# A Nanobody Against the Bacterial Protein PINc

The target was PINc, a bacterial nucleotide-binding protein. Its site was largely helical, with contributions from nearby loops, and combined hydrophobic side chains with lysines and small polar residues.

Target sequence: MKVVLDTNVLVSGLLKAFSSAGTIVRMISAGSLTVVYDARIISEYRDVLHRPKFGFKPSEVEALLAQIKAEGITANVQPLQFALPDKDDEPFLEASLAEKAILVTGNKKHYTIPTNLNIQILSPSEFLNLWQRENN

Starting nanobody sequence: EVKLVESGGGLVQPGGSLRLSCAASGFTFSSAIMGWYRQTPGKQRDLVADISLGGSPYYGDSVKGRFTISRDNTKNTVYLQMNSLKPEDTAVYYCAALVVNEALEEYWGQGTQVTVSS

Predicted starting complex, target first:
């Protein structure tokens, strides 16, 4: 199952290990997910996860990013034909479209998309419910 | 409804002290990273200090050793003890909460004025 993860899923999951986002981070560490990314996405993960206010160990952040890159897929993206409210969210949607991956985000309202796009945008909890149905 | 209410600002002489308080409601306080920011006219808000879910503080370079951030999860309150105040500390001080949920939502108070002047 291919996924694109909004950066805040990783932040929330590292801050709260027993949340839905925390389960997704553990699934990455276990090699259970194919994370779709490009260079912009990895750069944002690195920038955000190293911010001092989160208190993450740099070695643990880099280990997570290495696991994502080792088990994941680099997307060859096309620019969107429309704008999102925040341009920094566009790489995540572009990568999801390129690989037909599920976009996982706690902020679905940030992804105002045309109704004719065939894409699944799920919260962390919605994603885990889907994953459980598909793997039982 | 999320509310952040700052108090404790005022006028103080250089070398003086103030203690700011921020009372929070409308979210699980223990699940938020709390912080203090400040802004002078014409400039962006600057981080003064923040404090993690577990109580680990972080300080901006200009306030290290002079300011202390703390939190009391039983009172849903974050504090900023400001010692050895300087004229350059004059600003509006804002309380901020980063609520650790799936959305990672950020909320701001209305601010309290701190003025350091002789």
């Amino acid at each position: 199952m291919k996924v694109v993860l909004d950066t805040n899923v990783l932040v929330s999951g590292l801050l709260k290990a027993f949340s839905s986002a925390g389960t997704i981070v553990r699934m990455i560490s276990a090699g259970s997910l194919t994370v779709v990314y490009d260079a912009r996405i990895i750069s944002e993960y690195r920038d955000v996860l190293h911010r001092p206010k989160f208190g993450f160990k740099p070695s643990e952040v880099e280990a997570l990013l290495a696991q994502i890159k080792a088990e994941g897929i680099t997307a060859n993206v096309q620019p969107l034909q429309f704008a999102l409210p925040d341009k920094d969210d566009e790489p995540f949607l572009e990568a999801s479209l390129a690989e037909k991956a599920i976009l996982v985000t706690g902020n679905k309202k940030h992804y105002t998309i045309p109704t004719n796009l065939n894409i699944q945008i799920l919260s962390p909890s919605e994603f885990l419910n889907l994953w459980q149905r598909e793997n039982n | 409804e999320v509310k952040l209410v700052e108090s404790g600002g005022g006028l103080v002489q250089p070398g003086g002290s103030l203690r700011l308080s921020c009372a929070a409601s409308g979210f699980t306080f223990s699940s938020a990273i709390m912080g203090w920011y400040r802004q002078t006219p014409g400039k962006q808000r600057d981080l003064v200090a923040d404090i993690s879910l577990g109580g680990s503080p972080y300080y901006g370079d200009s306030v290290k050793g002079r300011f202390t951030i703390s939190r009391d999860n039983t009172k849903n309150t974050v504090y900023l003890q400001m010692n050895s105040l300087k004229p350059e500390d004059t600003a509006v001080y804002y309380c901020a909460a980063l609520v650790v949920n799936e959305a990672l939502e950020e909320y701001w108070g209305q601010g309290t004025q701190v003025t350091v002047s002789s």

Residues are numbered sequentially along each chain, without an antibody numbering scheme. All structures and changes in binding were computed predictions, not measurements.

## Step 1: A103G

In the binder's CDR3 loop, A103 made a hydrogen bond through its backbone to target N107. The A103G variant looked like a better binder than the starting design in the prediction, and became the current lead.

Glycine only grazed target N8, S12, G106 and N107, but other binder residues gained contacts: I33 with target K53, V100 with target S12, and E105, through a hydrogen bond, with target N107. Removing the methyl group probably let the loop settle closer.

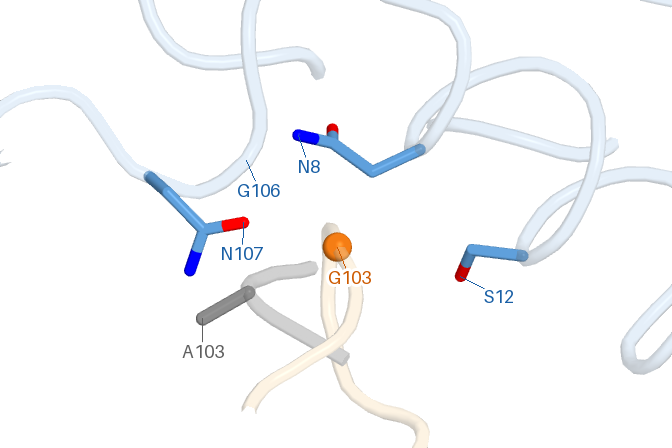
A103G beside target N8, S12, G106 and N107, with the old residue gray, the new one orange and the target blue. Each close-up shows one of several predicted models, with close polar atoms joined by dashes; a bond that most other predictions lack is treated as absent in the text.

## Step 2: D50R

Binder D50, in CDR2, lay against target K53. The D50R variant was predicted to leave the nanobody far less able to bind, and was set aside.

No reliable bound arrangement emerged. Exchanging a negative charge for a long, positive side chain beside a lysine plausibly caused repulsion and crowding.

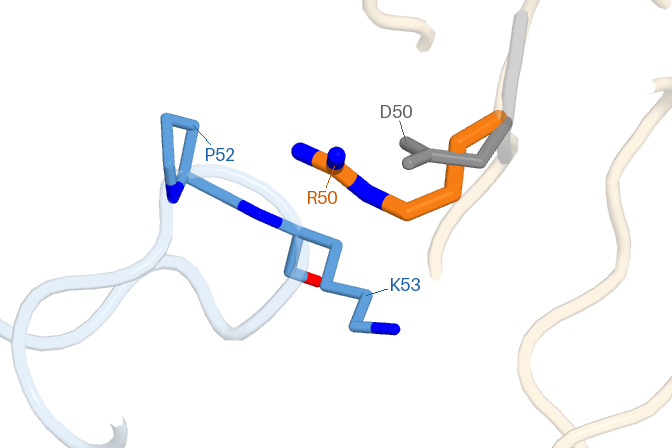
D50R overlaid on the earlier design's pose, with target P52 and K53.

## Step 3: L98K

Binder L98, in CDR3, rested on target K53 and F54. The modelled interaction of the L98K variant lost much strength against the current lead, which was retained.

This variant could not be placed with confidence either. A charged amine was probably ill suited to lie beside a phenyl ring and another lysine.

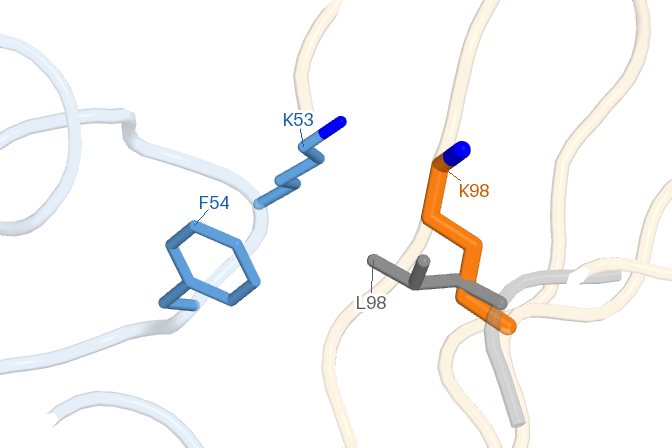
L98K with target K53 and F54.

## Step 4: L104Y

Binder L104, in CDR3, touched target N8, V11 and F54, and its backbone hydrogen-bonded to target N107. In the model, the L104Y variant looked like a worse binder than the current lead, so leucine stayed.

Tyrosine kept only the contacts with target N8 and V11. Binder I33 shifted from target K53 to L15, and binder E106 gained a salt bridge to target K53. The larger, hydroxyl-bearing ring may have fitted this mostly nonpolar patch poorly.

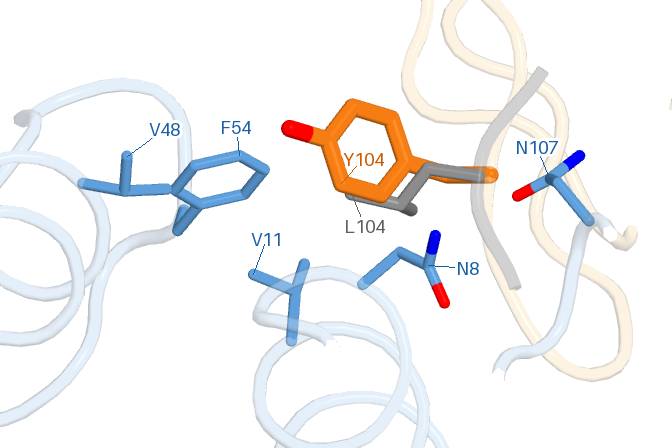
L104Y among target N8, V11, V48, F54 and N107.

## Step 5: Y58R

Binder Y58, in CDR2, leaned on target P52. The Y58R variant was expected to leave the nanobody better able to bind, and the replacement was carried forward.

Arginine reached both target P52 and K53, although binder I33 lost its contact with that lysine. Since arginine and lysine are both positive, the benefit presumably came from packing along their flexible hydrocarbon segments.

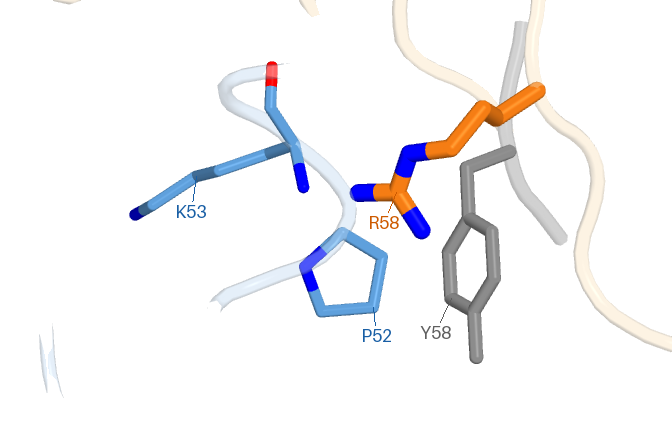
Y58R beside target P52 and K53.

## Step 6: E102S

Binder E102, in CDR3, lay against target P124 and hydrogen-bonded to the backbone and side chain of target S125. The computed interaction of the E102S variant was far weaker than that of the current lead, and glutamate was kept.

Serine still touched target P124 but made neither hydrogen bond. It was probably too short to stand in for the carboxylate.

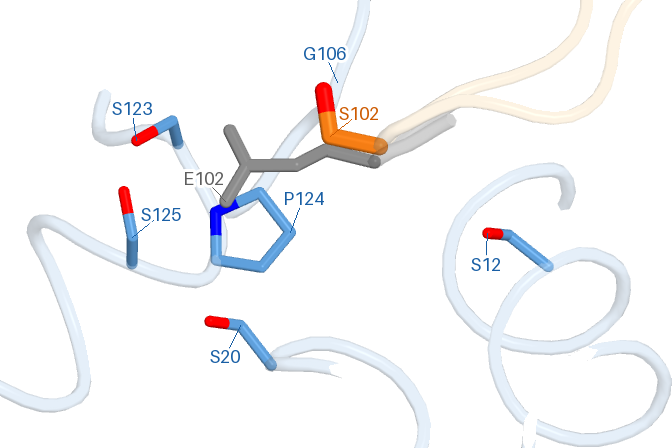
E102S with target S12, S20, G106, S123, P124 and S125.

## Step 7: L98W

Binder L98 still contacted target K53 and F54. The L98W variant looked like a better binder in the prediction, and became the current lead.

Tryptophan packed against target K53 alone, so the contacts did not explain the gain. One possibility is that a broad, electron-rich ring suited the target lysine better than leucine or a like charge did.

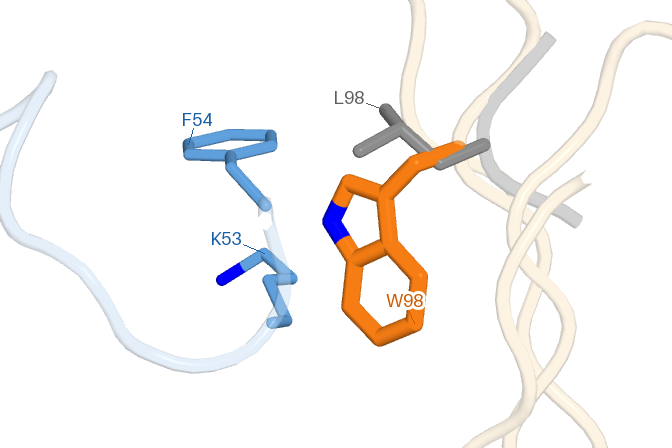
L98W with target K53 and F54.

## Step 8: R58W

Binder R58 spanned target P52 and K53. The R58W variant was predicted to leave the nanobody much less able to bind, and arginine remained.

Tryptophan touched only target P52, as tyrosine had, and a salt bridge gained between binder E105 and target K109 did not compensate. Rigid rings here may have been unable to follow the surface to target K53.

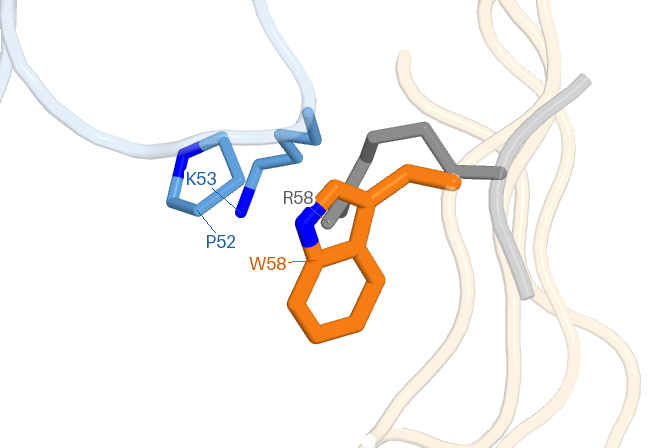
R58W beside target P52 and K53.

## Step 9: G103H

Binder G103 made only glancing contact with target N8, S12, G106 and N107. The modelled interaction of the G103H variant lost a great deal of strength, leaving the current lead unchanged.

Histidine pressed against target N8 and G106 and hydrogen-bonded to the latter's backbone, while binder E102 lost a hydrogen bond to target S123. The added bulk probably displaced the loop.

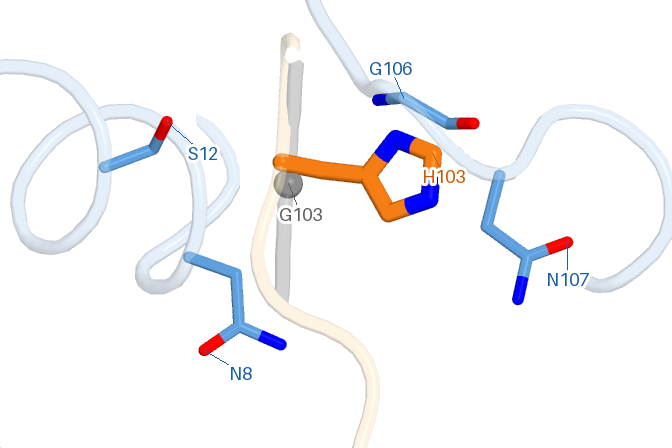
G103H among target N8, S12, G106 and N107.

## Step 10: G103N

The same lightly touching binder glycine was next replaced with asparagine. In the model, the G103N variant looked like a far worse binder than the current lead, and was not kept.

Asparagine contacted target G106 and made a backbone hydrogen bond to target S12, but binder E105 lost its bond to target N107. Even this modest side chain seemed to disturb its neighbors.

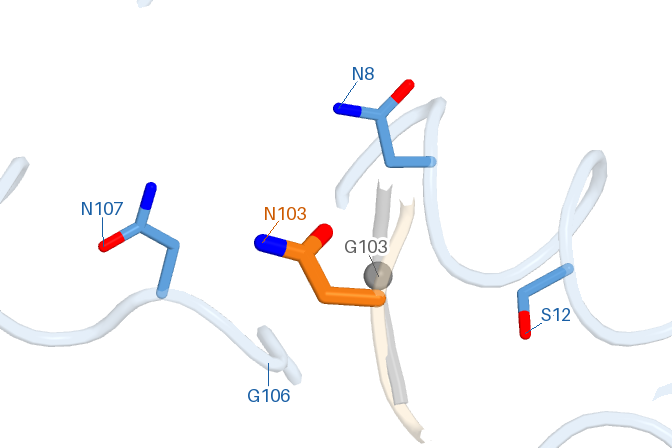
G103N among target N8, S12, G106 and N107.

## Step 11: R58S

Serine replaced binder R58, which lay across target P52 and K53. The R58S variant was expected to leave the nanobody less able to bind, so the current lead stood.

Serine held no consistent contact with the target, presumably for lack of reach. The contacts did not explain why it cost less than tryptophan.

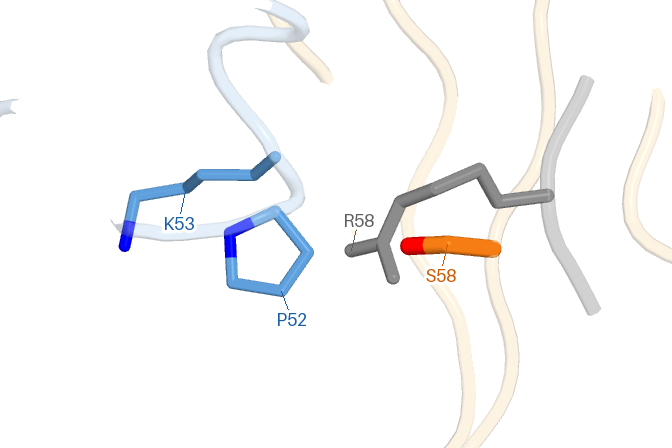
R58S beside target P52 and K53.

## Step 12: L104F

Binder L104 sat against target N8, V11 and F54. The predicted interaction of the L104F variant lost strength against the current lead, and leucine was retained.

Phenylalanine kept those contacts and added target L15, so lost contacts were not the explanation. With tyrosine also disfavored, the patch appeared to prefer a branched aliphatic shape to a flat ring.

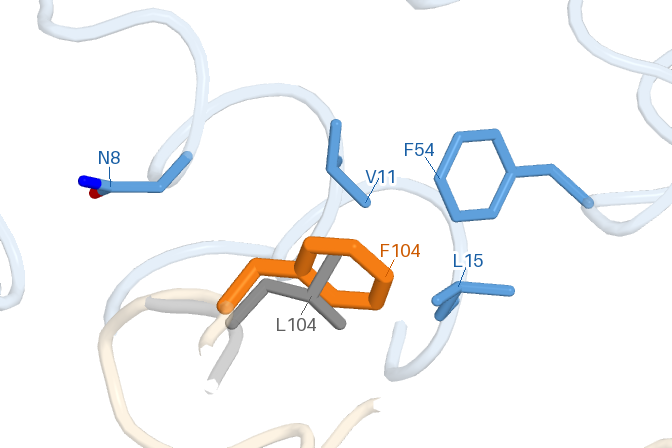
L104F among target N8, V11, L15 and F54.

## Step 13: I33W

Binder I33, in CDR1, rested on target F54. In the prediction, the I33W variant looked like a much worse binder than the current lead, and was dropped.

Its position on the target was uncertain. The indole may have been too large for the space beside target F54.

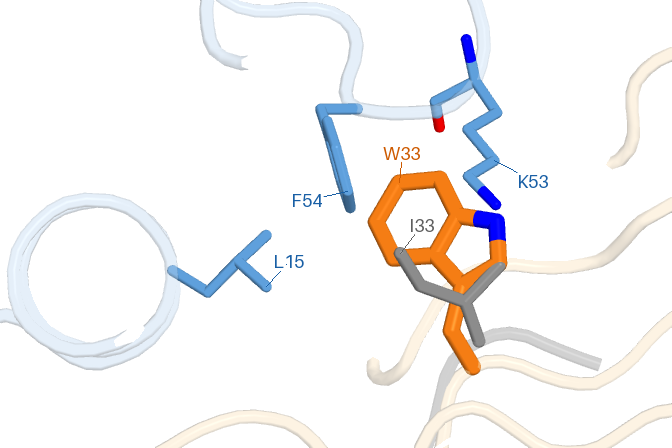
I33W with target L15, K53 and F54.

## Step 14: E102S

In the current lead, now carrying W98, binder E102 touched target P124 and hydrogen-bonded to target S123 as well as S125. The E102S variant was again predicted to leave the nanobody far less able to bind, and glutamate stayed.

Only the contact with target P124 survived, supporting the inference that the carboxylate's hydrogen bonds anchored the loop.

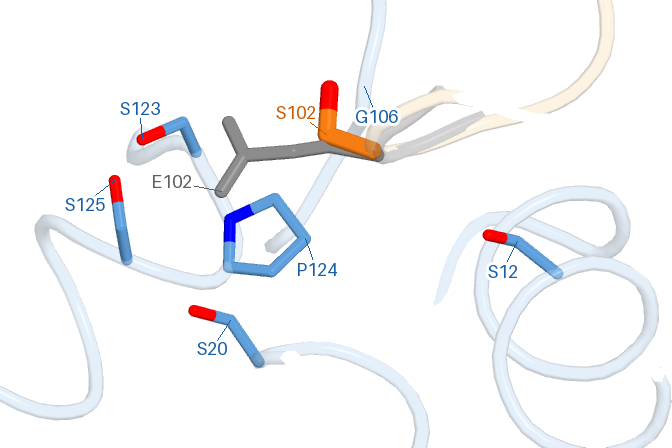
E102S with target S12, S20, G106, S123, P124 and S125.

## Step 15: G103Y

Tyrosine replaced binder G103, which skimmed target N8, S12, G106 and N107. The computed interaction of the G103Y variant fell far below that of the current lead in strength, so glycine remained.

Tyrosine lay against target G106 and hydrogen-bonded to its backbone, and binder L104 gained a backbone-to-backbone bond with target N8. However, binder E102 and E105 lost their bonds to target S123 and N107, respectively. Filling this position again appeared to unseat the loop.

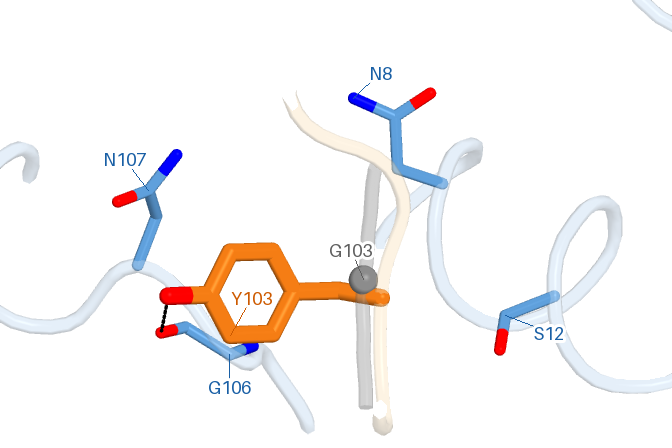
G103Y among target N8, S12, G106 and N107.

## The Design with A103G, Y58R and L98W

The best design overall carried A103G, Y58R and L98W. It was predicted to bind far better than the starting nanobody, and its interface was modelled with confidence.

Final sequence: EVKLVESGGGLVQPGGSLRLSCAASGFTFSSAIMGWYRQTPGKQRDLVADISLGGSPRYGDSVKGRFTISRDNTKNTVYLQMNSLKPEDTAVYYCAAWVVNEGLEEYWGQGTQVTVSS

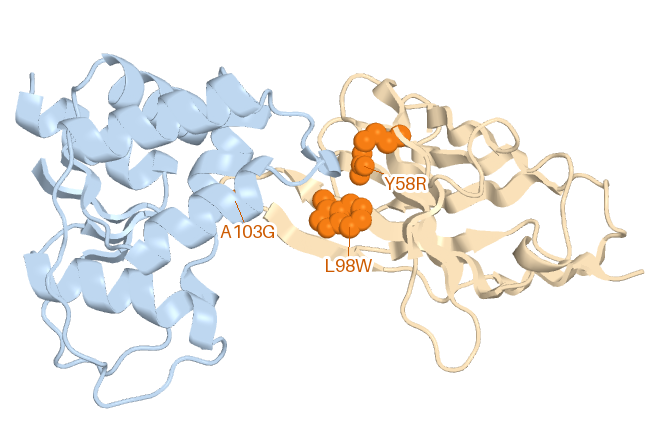
The final complex, with the target pale blue, the binder pale orange and the side chains that differ from the start as orange spheres.

## What the Target Wanted from a Binder

The predictions favored a closely seated CDR3. On the binder, this meant glutamate at 102 to hydrogen-bond with target S123 and S125, glycine at 103, and leucine at 104 against target N8, V11 and F54. Binder S31, V100, N101 and E105 supplied further contacts but were never varied.

Around target P52, K53 and F54, the predictions favored a long, flexible arginine at binder position 58 and an aromatic tryptophan at 98, with the acidic D50 and aliphatic I33 retained.

They disfavored positive charge at binder positions 50 and 98, the aromatic rings tried at 33, 58 and 104, serine at 58 and 102, and every side chain tried at 103. Extra local contacts brought no predicted benefit when they came at the expense of neighboring hydrogen bonds.